The target is a YdgH/BhsA/McbA-like domain-containing protein: MKSNKIIVAAILTGLFSLNAMAAEMISKEEAKDKGYTSLGVVTTSNEYTAPMDAKEELSKLADEKGGKYYVVIAAQEKKKITATAEVFK

The starting binder is a nanobody: QVQLQESGGGLVQAGGSLRLSCTTSGFIFSIDTISWFRQAPGEEREFVGRIRIRSGRARYADSVKGRFTISRDNAKNTFYLQMNSLKTEDTAVYYCAALLFFSPSSYWGQGTQVTVSS

Co-folded model of the target and the binder:
């Protein structure tokens, strides 16, 4: 059976670059100076007691938007942590 | 609050080297990243590089990559910008900035002047 999926190899090669880096937090000044393009904002959907868990959710949300970077623009840090970040490609 | 103070600026000939220091004090446990920026008179601020505190991984602007290195002295809460192979276009006021986890704003030092003569 001859398949029209000869391009399957091209799809596989594209996947390797996507697995290299999780989106990382940067300053607003770096984002401005480098001229990164905004992809909009994300907000944590859960409340966290550990800062690293909130940071991990923000990174995941930024990845889902196709972003490479995020800038925290608002956060609440009393007993529980929630945050909103602008995402950049 | 976090306070930052730069030092080590001065006059140096092209091709020379200079090491800047950024001393941090105050509530430093929340620092995620230390960055260096520079600004020459009449020009927009330029990102130079950053170091991620937990991993020690650094990133640099293309204009300084291979010539500048950011490092840390854990015992003194001091960060360094080693500048090698300096060019006249590196002339600027250099600032360090601290980005805290979850802070929308960075904390900034007052800057130190670097002048590279030909």
């Amino acid at each position: 059976m001859k398949s029209n999926k000869i391009i399957v190899a091209a799809i596989l090669t594209g996947l390797f670059s996507l697995n290299a880096m999780a989106a990382e937090m940067i300053s607003k000044e770096e984002a401005k100076d480098k001229g990164y393009t905004s992809l909009g904002v994300v907000t944590t959907s859960n409340e966290y007691t550990a800062p690293m868990d909130a940071k991990e959710e923000l990174s995941k949300l930024a990845d889902e938007k196709g972003g490479k970077y995020y800038v925290v623009i608002a956060a609440q840090e009393k007993k529980k942590i929630t945050a909103t970040a602008e995402v950049f490609k | 609050q976090v306070q930052l103070q730069e030092s080590g600026g001065g006059l140096v000939q092209a091709g020379g080297s200079l090491r800047l220091s950024c001393t941090t004090s105050g509530f430093i446990f929340s620092i995620d990243t230390i960055s260096w920026f520079r600004q020459a008179p009449g020009e927009e601020r330029e990102f130079v590089g950053r170091i991620r505190i937990r991993s020690g991984r650094a990133r640099y602007a293309d204009s300084v990559k291979g010539r500048f290195t950011i490092s840390r002295d854990n015992a003194k809460n001091t960060f360094y910008l080693q500048m090698n192979s300096l060019k006249t276009e590196d002339t600027a006021v250099y600032y360090c900035a601290a980005l805290l986890f979850f802070s929308p704003s960075s904390y900034w030092g007052q800057g130190t002047q670097v002048t590279v003569s030909s």

The site has a polar side and a more hydrophobic one. A target loop from Glu24 to Ser27 leads into a charged helix bearing Lys28, Glu29, Glu30, Asp33 and Lys34. Nearby, target Pro51, Ala54, Val72, Ala75, Ile81 and Ala83 form a nonpolar patch edged by Met52, Lys55 and Glu77. The nanobody sets its framework against the charged helix, CDR2 against target Glu24, and CDR3 across the loop and patch.

Numbering runs sequentially along each chain and follows no antibody scheme. All structures and outcomes here are computed predictions that have not been checked by experiment. The starting nanobody is the first lead.

## Design 1: R50K/L99K/P104Y

R50K/L99K/P104Y is predicted to bind far worse than the start. In the current lead, Arg50 forms salt bridges with target Glu24 and Glu30, Leu99 lies against target Met25, Ile26 and Ser27, and Pro104 touches target Ile73. The variant cannot be placed reliably, so its contacts are unknown. Burying a charge at position 99 is one plausible cost.

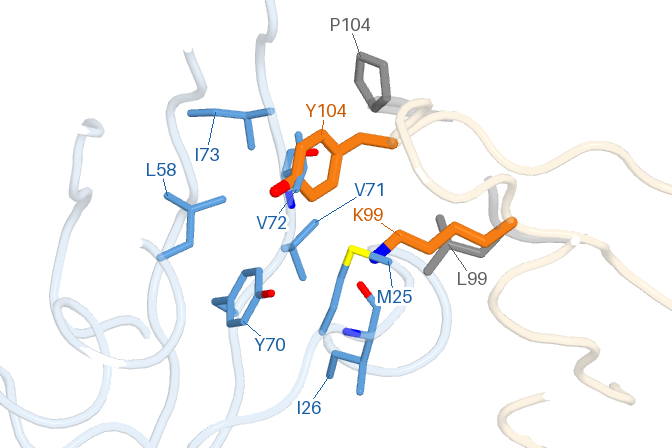
P104Y and L99K are overlaid on the lead's pose near target Met25, Ile26 and Ile73, with old side chains gray, new ones orange and target residues blue. Each close-up shows one of several predicted models, with close polar atoms joined by dashes; the text goes by what most predictions agree on, which may be fewer bonds.

## Design 2: L99S/P104Y

With L99S/P104Y, computed binding goes down sharply. Again no dependable pose emerges, even with Arg50 intact. Serine may be too small and polar to cover the target loop, or tyrosine too bulky for the space beside target Ile73.

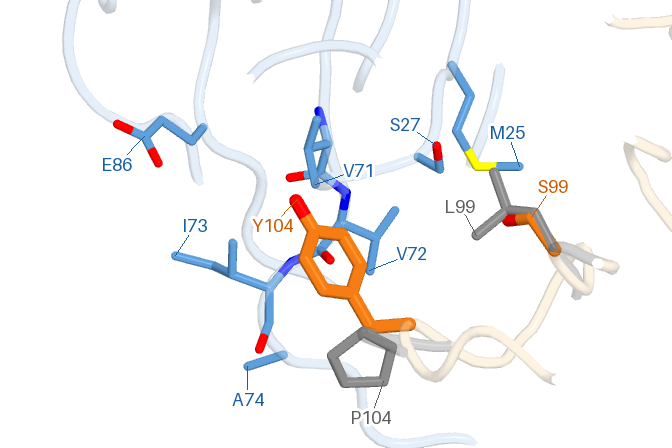
P104Y and L99S are superimposed on the lead's pose beside target Met25, Ser27 and Ile73.

## Design 3: R57G/L99Q

R57G/L99Q is expected to hurt binding. Binder position 57 has no stable contact before or after, while Gln99 keeps target Ser27 but loses Met25 and Ile26. This suggests that the loop's hydrophobic residues need a nonpolar partner, although the glycine could also loosen CDR2.

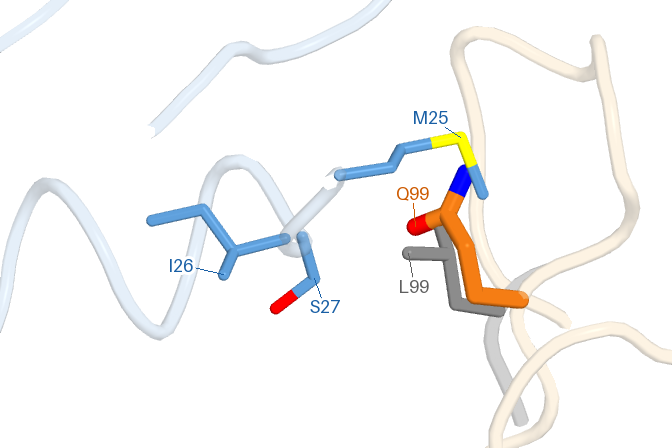
L99Q is shown with target Met25, Ile26 and Ser27.

## Design 4: R59N/F102G

Predicted affinity is much lower for R59N/F102G. The current lead's Arg59 only grazes target Met21 and Glu24, whereas its Phe102 sits among target Pro51, Ala54, Ala75, Glu77, Ile81 and Ala83. The variant's placement is uncertain, but removing the ring from that patch is the likelier cause.

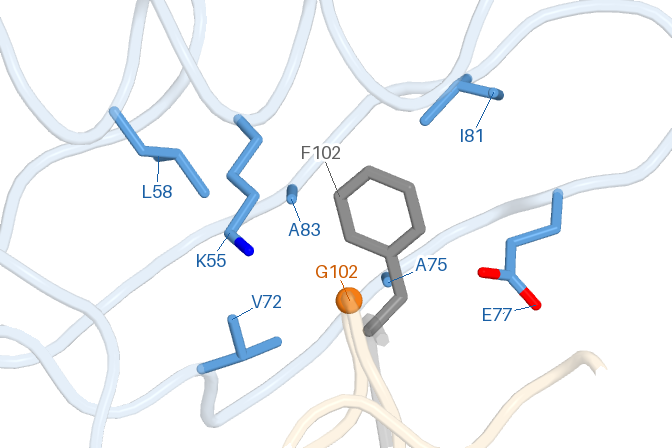
F102G is laid onto the lead's pose among target Val72, Ala75, Ile81 and Ala83.

## Design 5: R52E/F101Y

R52E/F101Y leaves computed binding about level and is not carried forward. Binder Arg52 pairs with target Glu24 and hydrogen-bonds to the Met25 backbone; Glu52 pairs with target Lys55 instead. Tyr101 keeps target Pro51 but gives up Lys55. Elsewhere, gains such as a backbone hydrogen bond from Pro104 to target Lys28 may offset lost framework contacts with the charged helix.

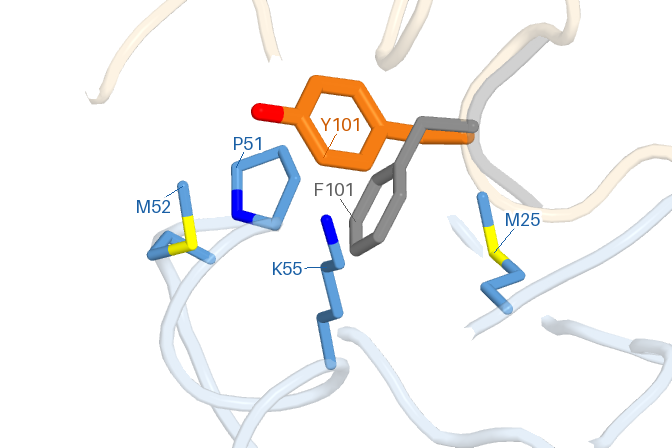
F101Y appears beside target Pro51, Met52 and Lys55.

## Design 6: L99P/F101L

L99P/F101L is predicted to impair binding severely, and the model finds no convincing arrangement. Proline may distort CDR3 where Leu99 meets the target loop, and leucine lacks the flat face that Phe101 presents to target Pro51 and Lys55.

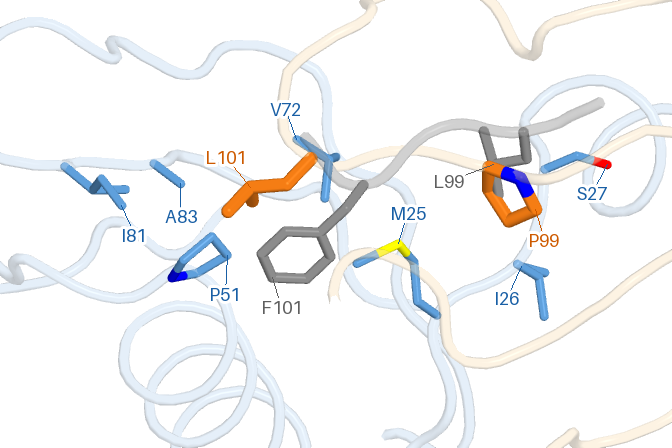
F101L and L99P are drawn with target Met25, Ile26, Ser27 and Pro51.

## Design 7: F101Y/F102Y/S105E

Computed binding goes down steeply with F101Y/F102Y/S105E, leaving no trustworthy contacts to inspect. Tyr101 is tolerated in design 5, so suspicion falls on the other substitutions. Tyr102 would push a hydroxyl into the nonpolar patch. Glu105, replacing a serine that just brushes target Lys28, would bring negative charge toward target Glu29.

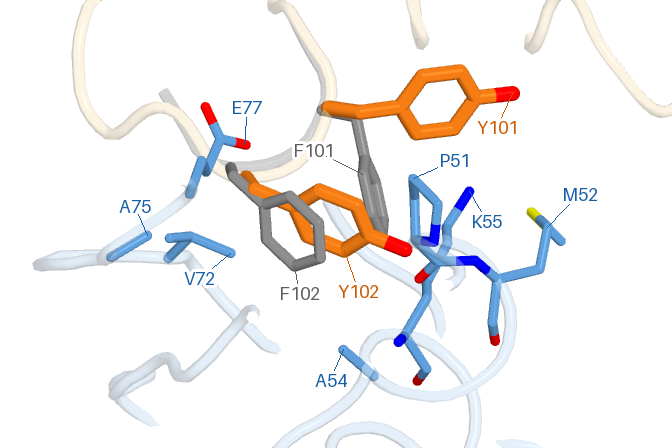
F102Y and F101Y are overlaid on the lead's pose near target Pro51, Ala54, Lys55 and Ala75.

## Design 8: R50K/S106R

R50K/S106R is expected to hurt binding greatly. No reliable complex is modelled, so only the old contacts offer clues. Lysine may not span target Glu24 and Glu30 as the broad guanidinium of Arg50 does. Arginine may also be too long where Ser106 hydrogen-bonds to target Glu29, despite its complementary charge.

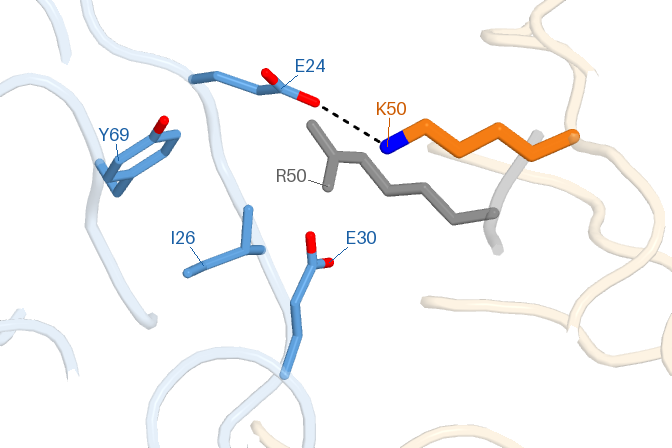
R50K is shown with target Glu24, Ile26, Glu30 and Tyr69.

## Design 9: F101Y/P104S/S106N

F101Y/P104S/S106N is predicted to bind better and becomes the current lead. Ser104 trades proline's contact with target Ile73 for a backbone-to-backbone hydrogen bond with target Lys28. Asn106 hydrogen-bonds to target Ser27 as well as Glu29, and adds a backbone hydrogen bond with the latter. Tyr101 rests on target Met52 and Lys55. The richer polar network plausibly explains the gain, though no substitution is tested alone.

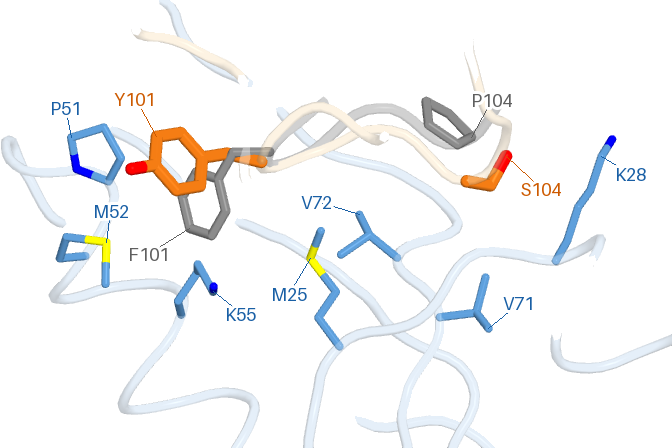
F101Y and P104S appear with target Lys28, Pro51, Met52 and Lys55.

## Design 10: F102L/S105W

For F102L/S105W, predicted affinity is far lower than for the new lead. Leu102 retains target Pro51, Ala54 and Val72 but no longer reaches Lys55, Ala75, Glu77, Ile81 or Ala83. Trp105 lies against target Lys28 and Glu29, without serine's hydrogen bond to Lys28. The nanobody shifts, and its Phe47 loses its packing against target Asp33. Leucine seems too small for the patch, although tryptophan's bulk may contribute.

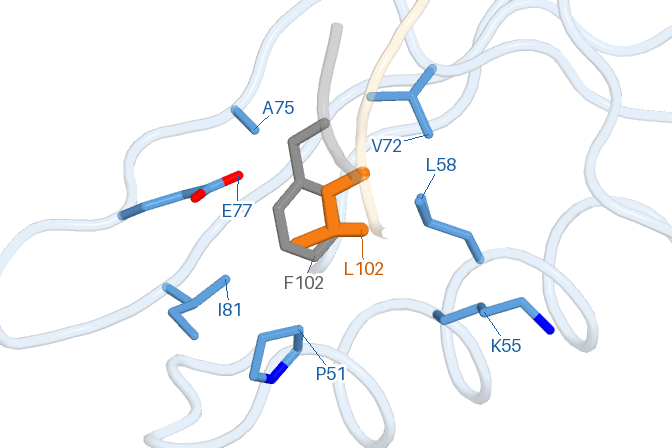
F102L is drawn among target Pro51, Val72, Ala75 and Ile81.

## Design 11: Y101N/N106G

Y101N/N106G is predicted to bind much worse, and its position on the target is unresolved. It removes both the ring lying on target Met52 and Lys55 and the amide that bonds to target Ser27 and Glu29. Either loss could matter.

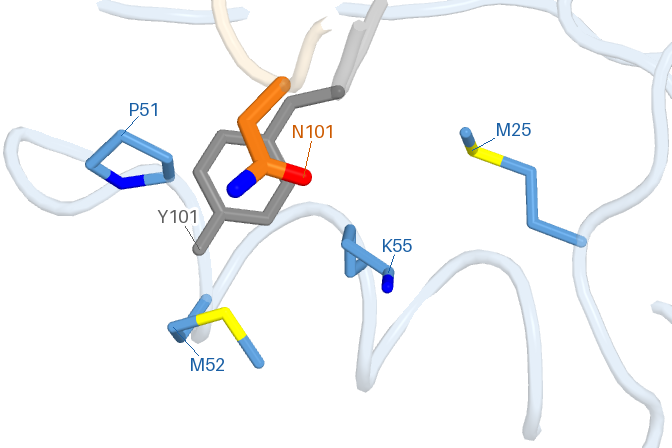
Y101N is superimposed on the lead's pose beside target Pro51, Met52 and Lys55.

## Design 12: R52P/R57K/S105L

R52P/R57K/S105L sends computed binding far down. In the current lead, Arg52 and Arg57 both pair with target Glu24, and neither replacement holds a lasting contact. Leu105 exchanges the hydrogen bond to target Lys28 for packing against Glu29, and binder Phe37 and Phe47 lose some of their hold on the helix. The cost may be spread across these changes.

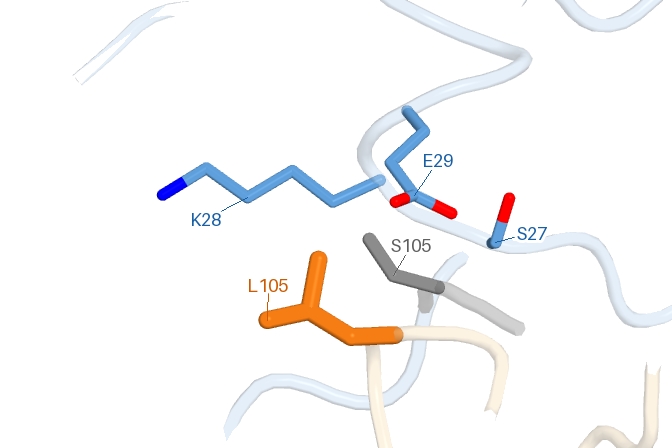
S105L is shown near target Ser27, Lys28 and Glu29, with the lead laid onto the variant's pose.

## Design 13: T33N/R54S

T33N/R54S is predicted to improve binding, and this design takes over as the current lead. Binder Asn33 hydrogen-bonds to the backbone of target Met25, where threonine has no consistent contact. Ser54 gives up arginine's contact with target Met52, while Arg50 gains packing against target Ile26. The new hydrogen bond is an attractive explanation, but its effect cannot be separated from that of R54S.

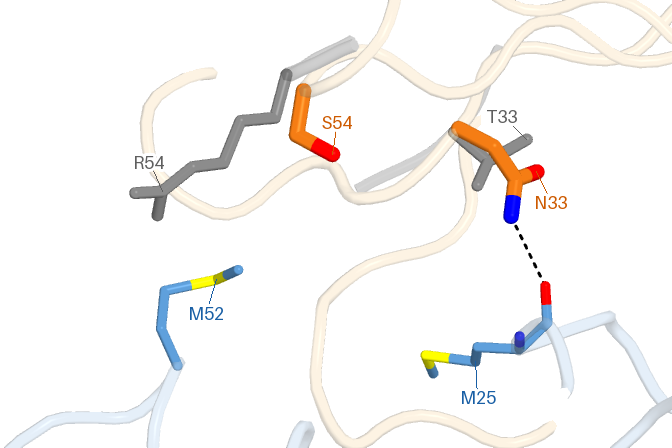
T33N and R54S are drawn with target Met25 and Met52.

## Design 14: R59N/L99M/F102L

Predicted affinity is much lower with R59N/L99M/F102L. The current lead's Arg59 touches target Met21 and pairs with Glu24; Asn59 does neither. Met99 preserves the loop contacts, but Leu102 loses target Val72, Ala75, Ile81 and Ala83. The binder moves, losing the Asn33 hydrogen bond and Phe37's helix contacts. As in design 10, an underfilled patch accompanies a shift, suggesting that Phe102 anchors the pose.

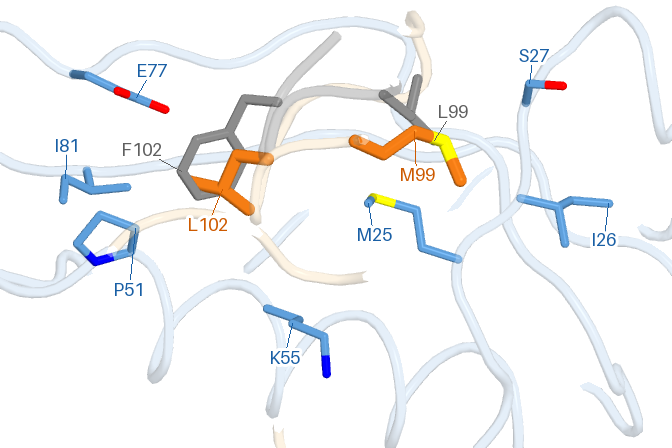
F102L and L99M appear with target Met25, Ile26, Pro51 and Ile81.

## Design 15: I53T/A58T

I53T/A58T is expected to hurt binding. Neither position engages the target steadily before or after, so the contacts do not explain the result.

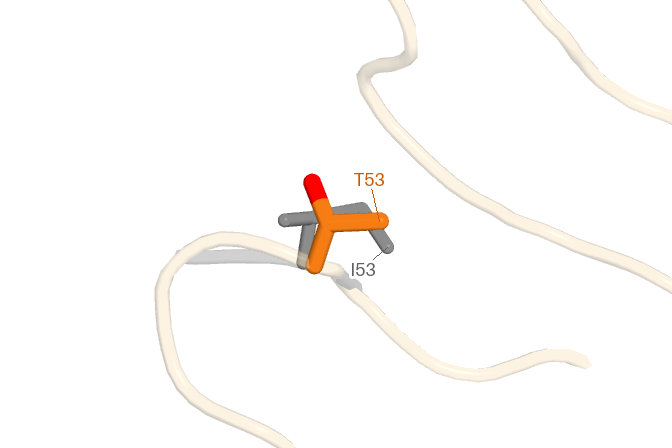
I53T is shown with no target residue near enough to draw.

## Design 16: R50Y/S104R/N106Y

R50Y/S104R/N106Y is predicted to impair binding heavily and yields no credible pose. Tyr50 cannot reproduce the salt bridges to target Glu24 and Glu30. Large side chains at binder positions 104 and 106 may also crowd out the hydrogen bonds to target Ser27, Lys28 and Glu29.

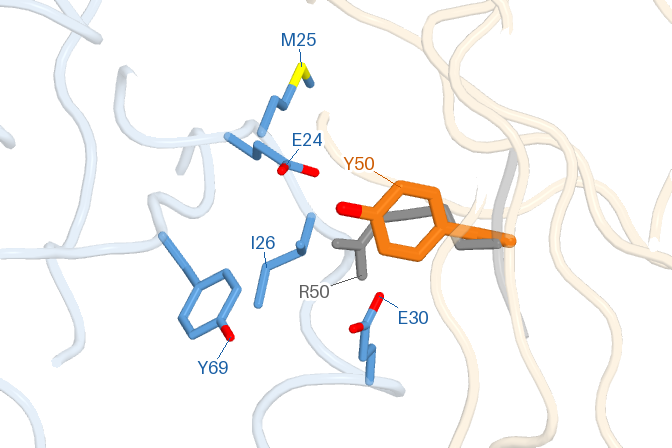
R50Y is overlaid on the lead's pose near target Glu24, Ile26 and Glu30.

## The final design

Design 13 is the best overall, carrying T33N/R54S/F101Y/P104S/S106N: QVQLQESGGGLVQAGGSLRLSCTTSGFIFSIDNISWFRQAPGEEREFVGRIRISSGRARYADSVKGRFTISRDNAKNTFYLQMNSLKTEDTAVYYCAALLYFSSSNYWGQGTQVTVSS

It is predicted to bind far better than the start, and its interface is modelled with confidence.

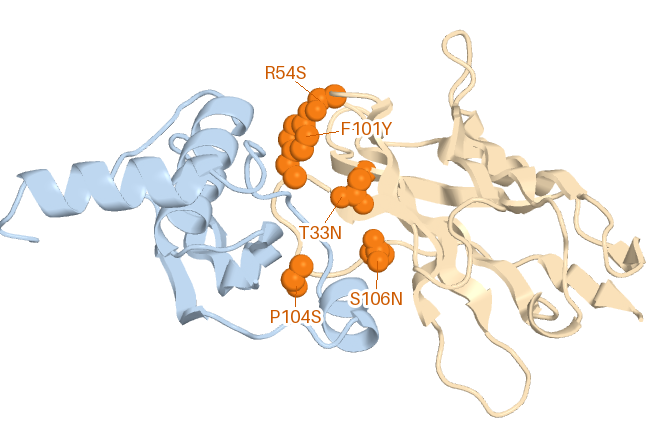
The final complex shows the target in pale blue and the binder in pale orange, with side chains that differ from the start as orange spheres.

## What this target wants

The predictions favor a hydrophobic anchor in CDR3: phenylalanine at 102 to fill the nonpolar patch, leucine at 99 over target Met25 and Ile26, and an aromatic ring at 101 against target Pro51 and Lys55. Further along, they favor compact polar residues, with Ser104, Ser105 and Asn106 hydrogen-bonding to target Ser27 through Glu29.

Outside CDR3, the favored binder answers target Glu24 with Arg50 and Arg59, reaches target Glu30 with Arg50, and offers Asn33 to the target Met25 backbone. Framework Phe37, Phe47 and Trp108 cover the charged helix, and binder Asp32 pairs with target Lys55, though these positions are never varied.

The predictions argue against polar residues or proline at 99, smaller or hydroxyl-bearing residues at 102, bulky side chains at 104 to 106, and replacing Arg50, even with lysine. Every design combines substitutions, so each of these preferences remains an inference.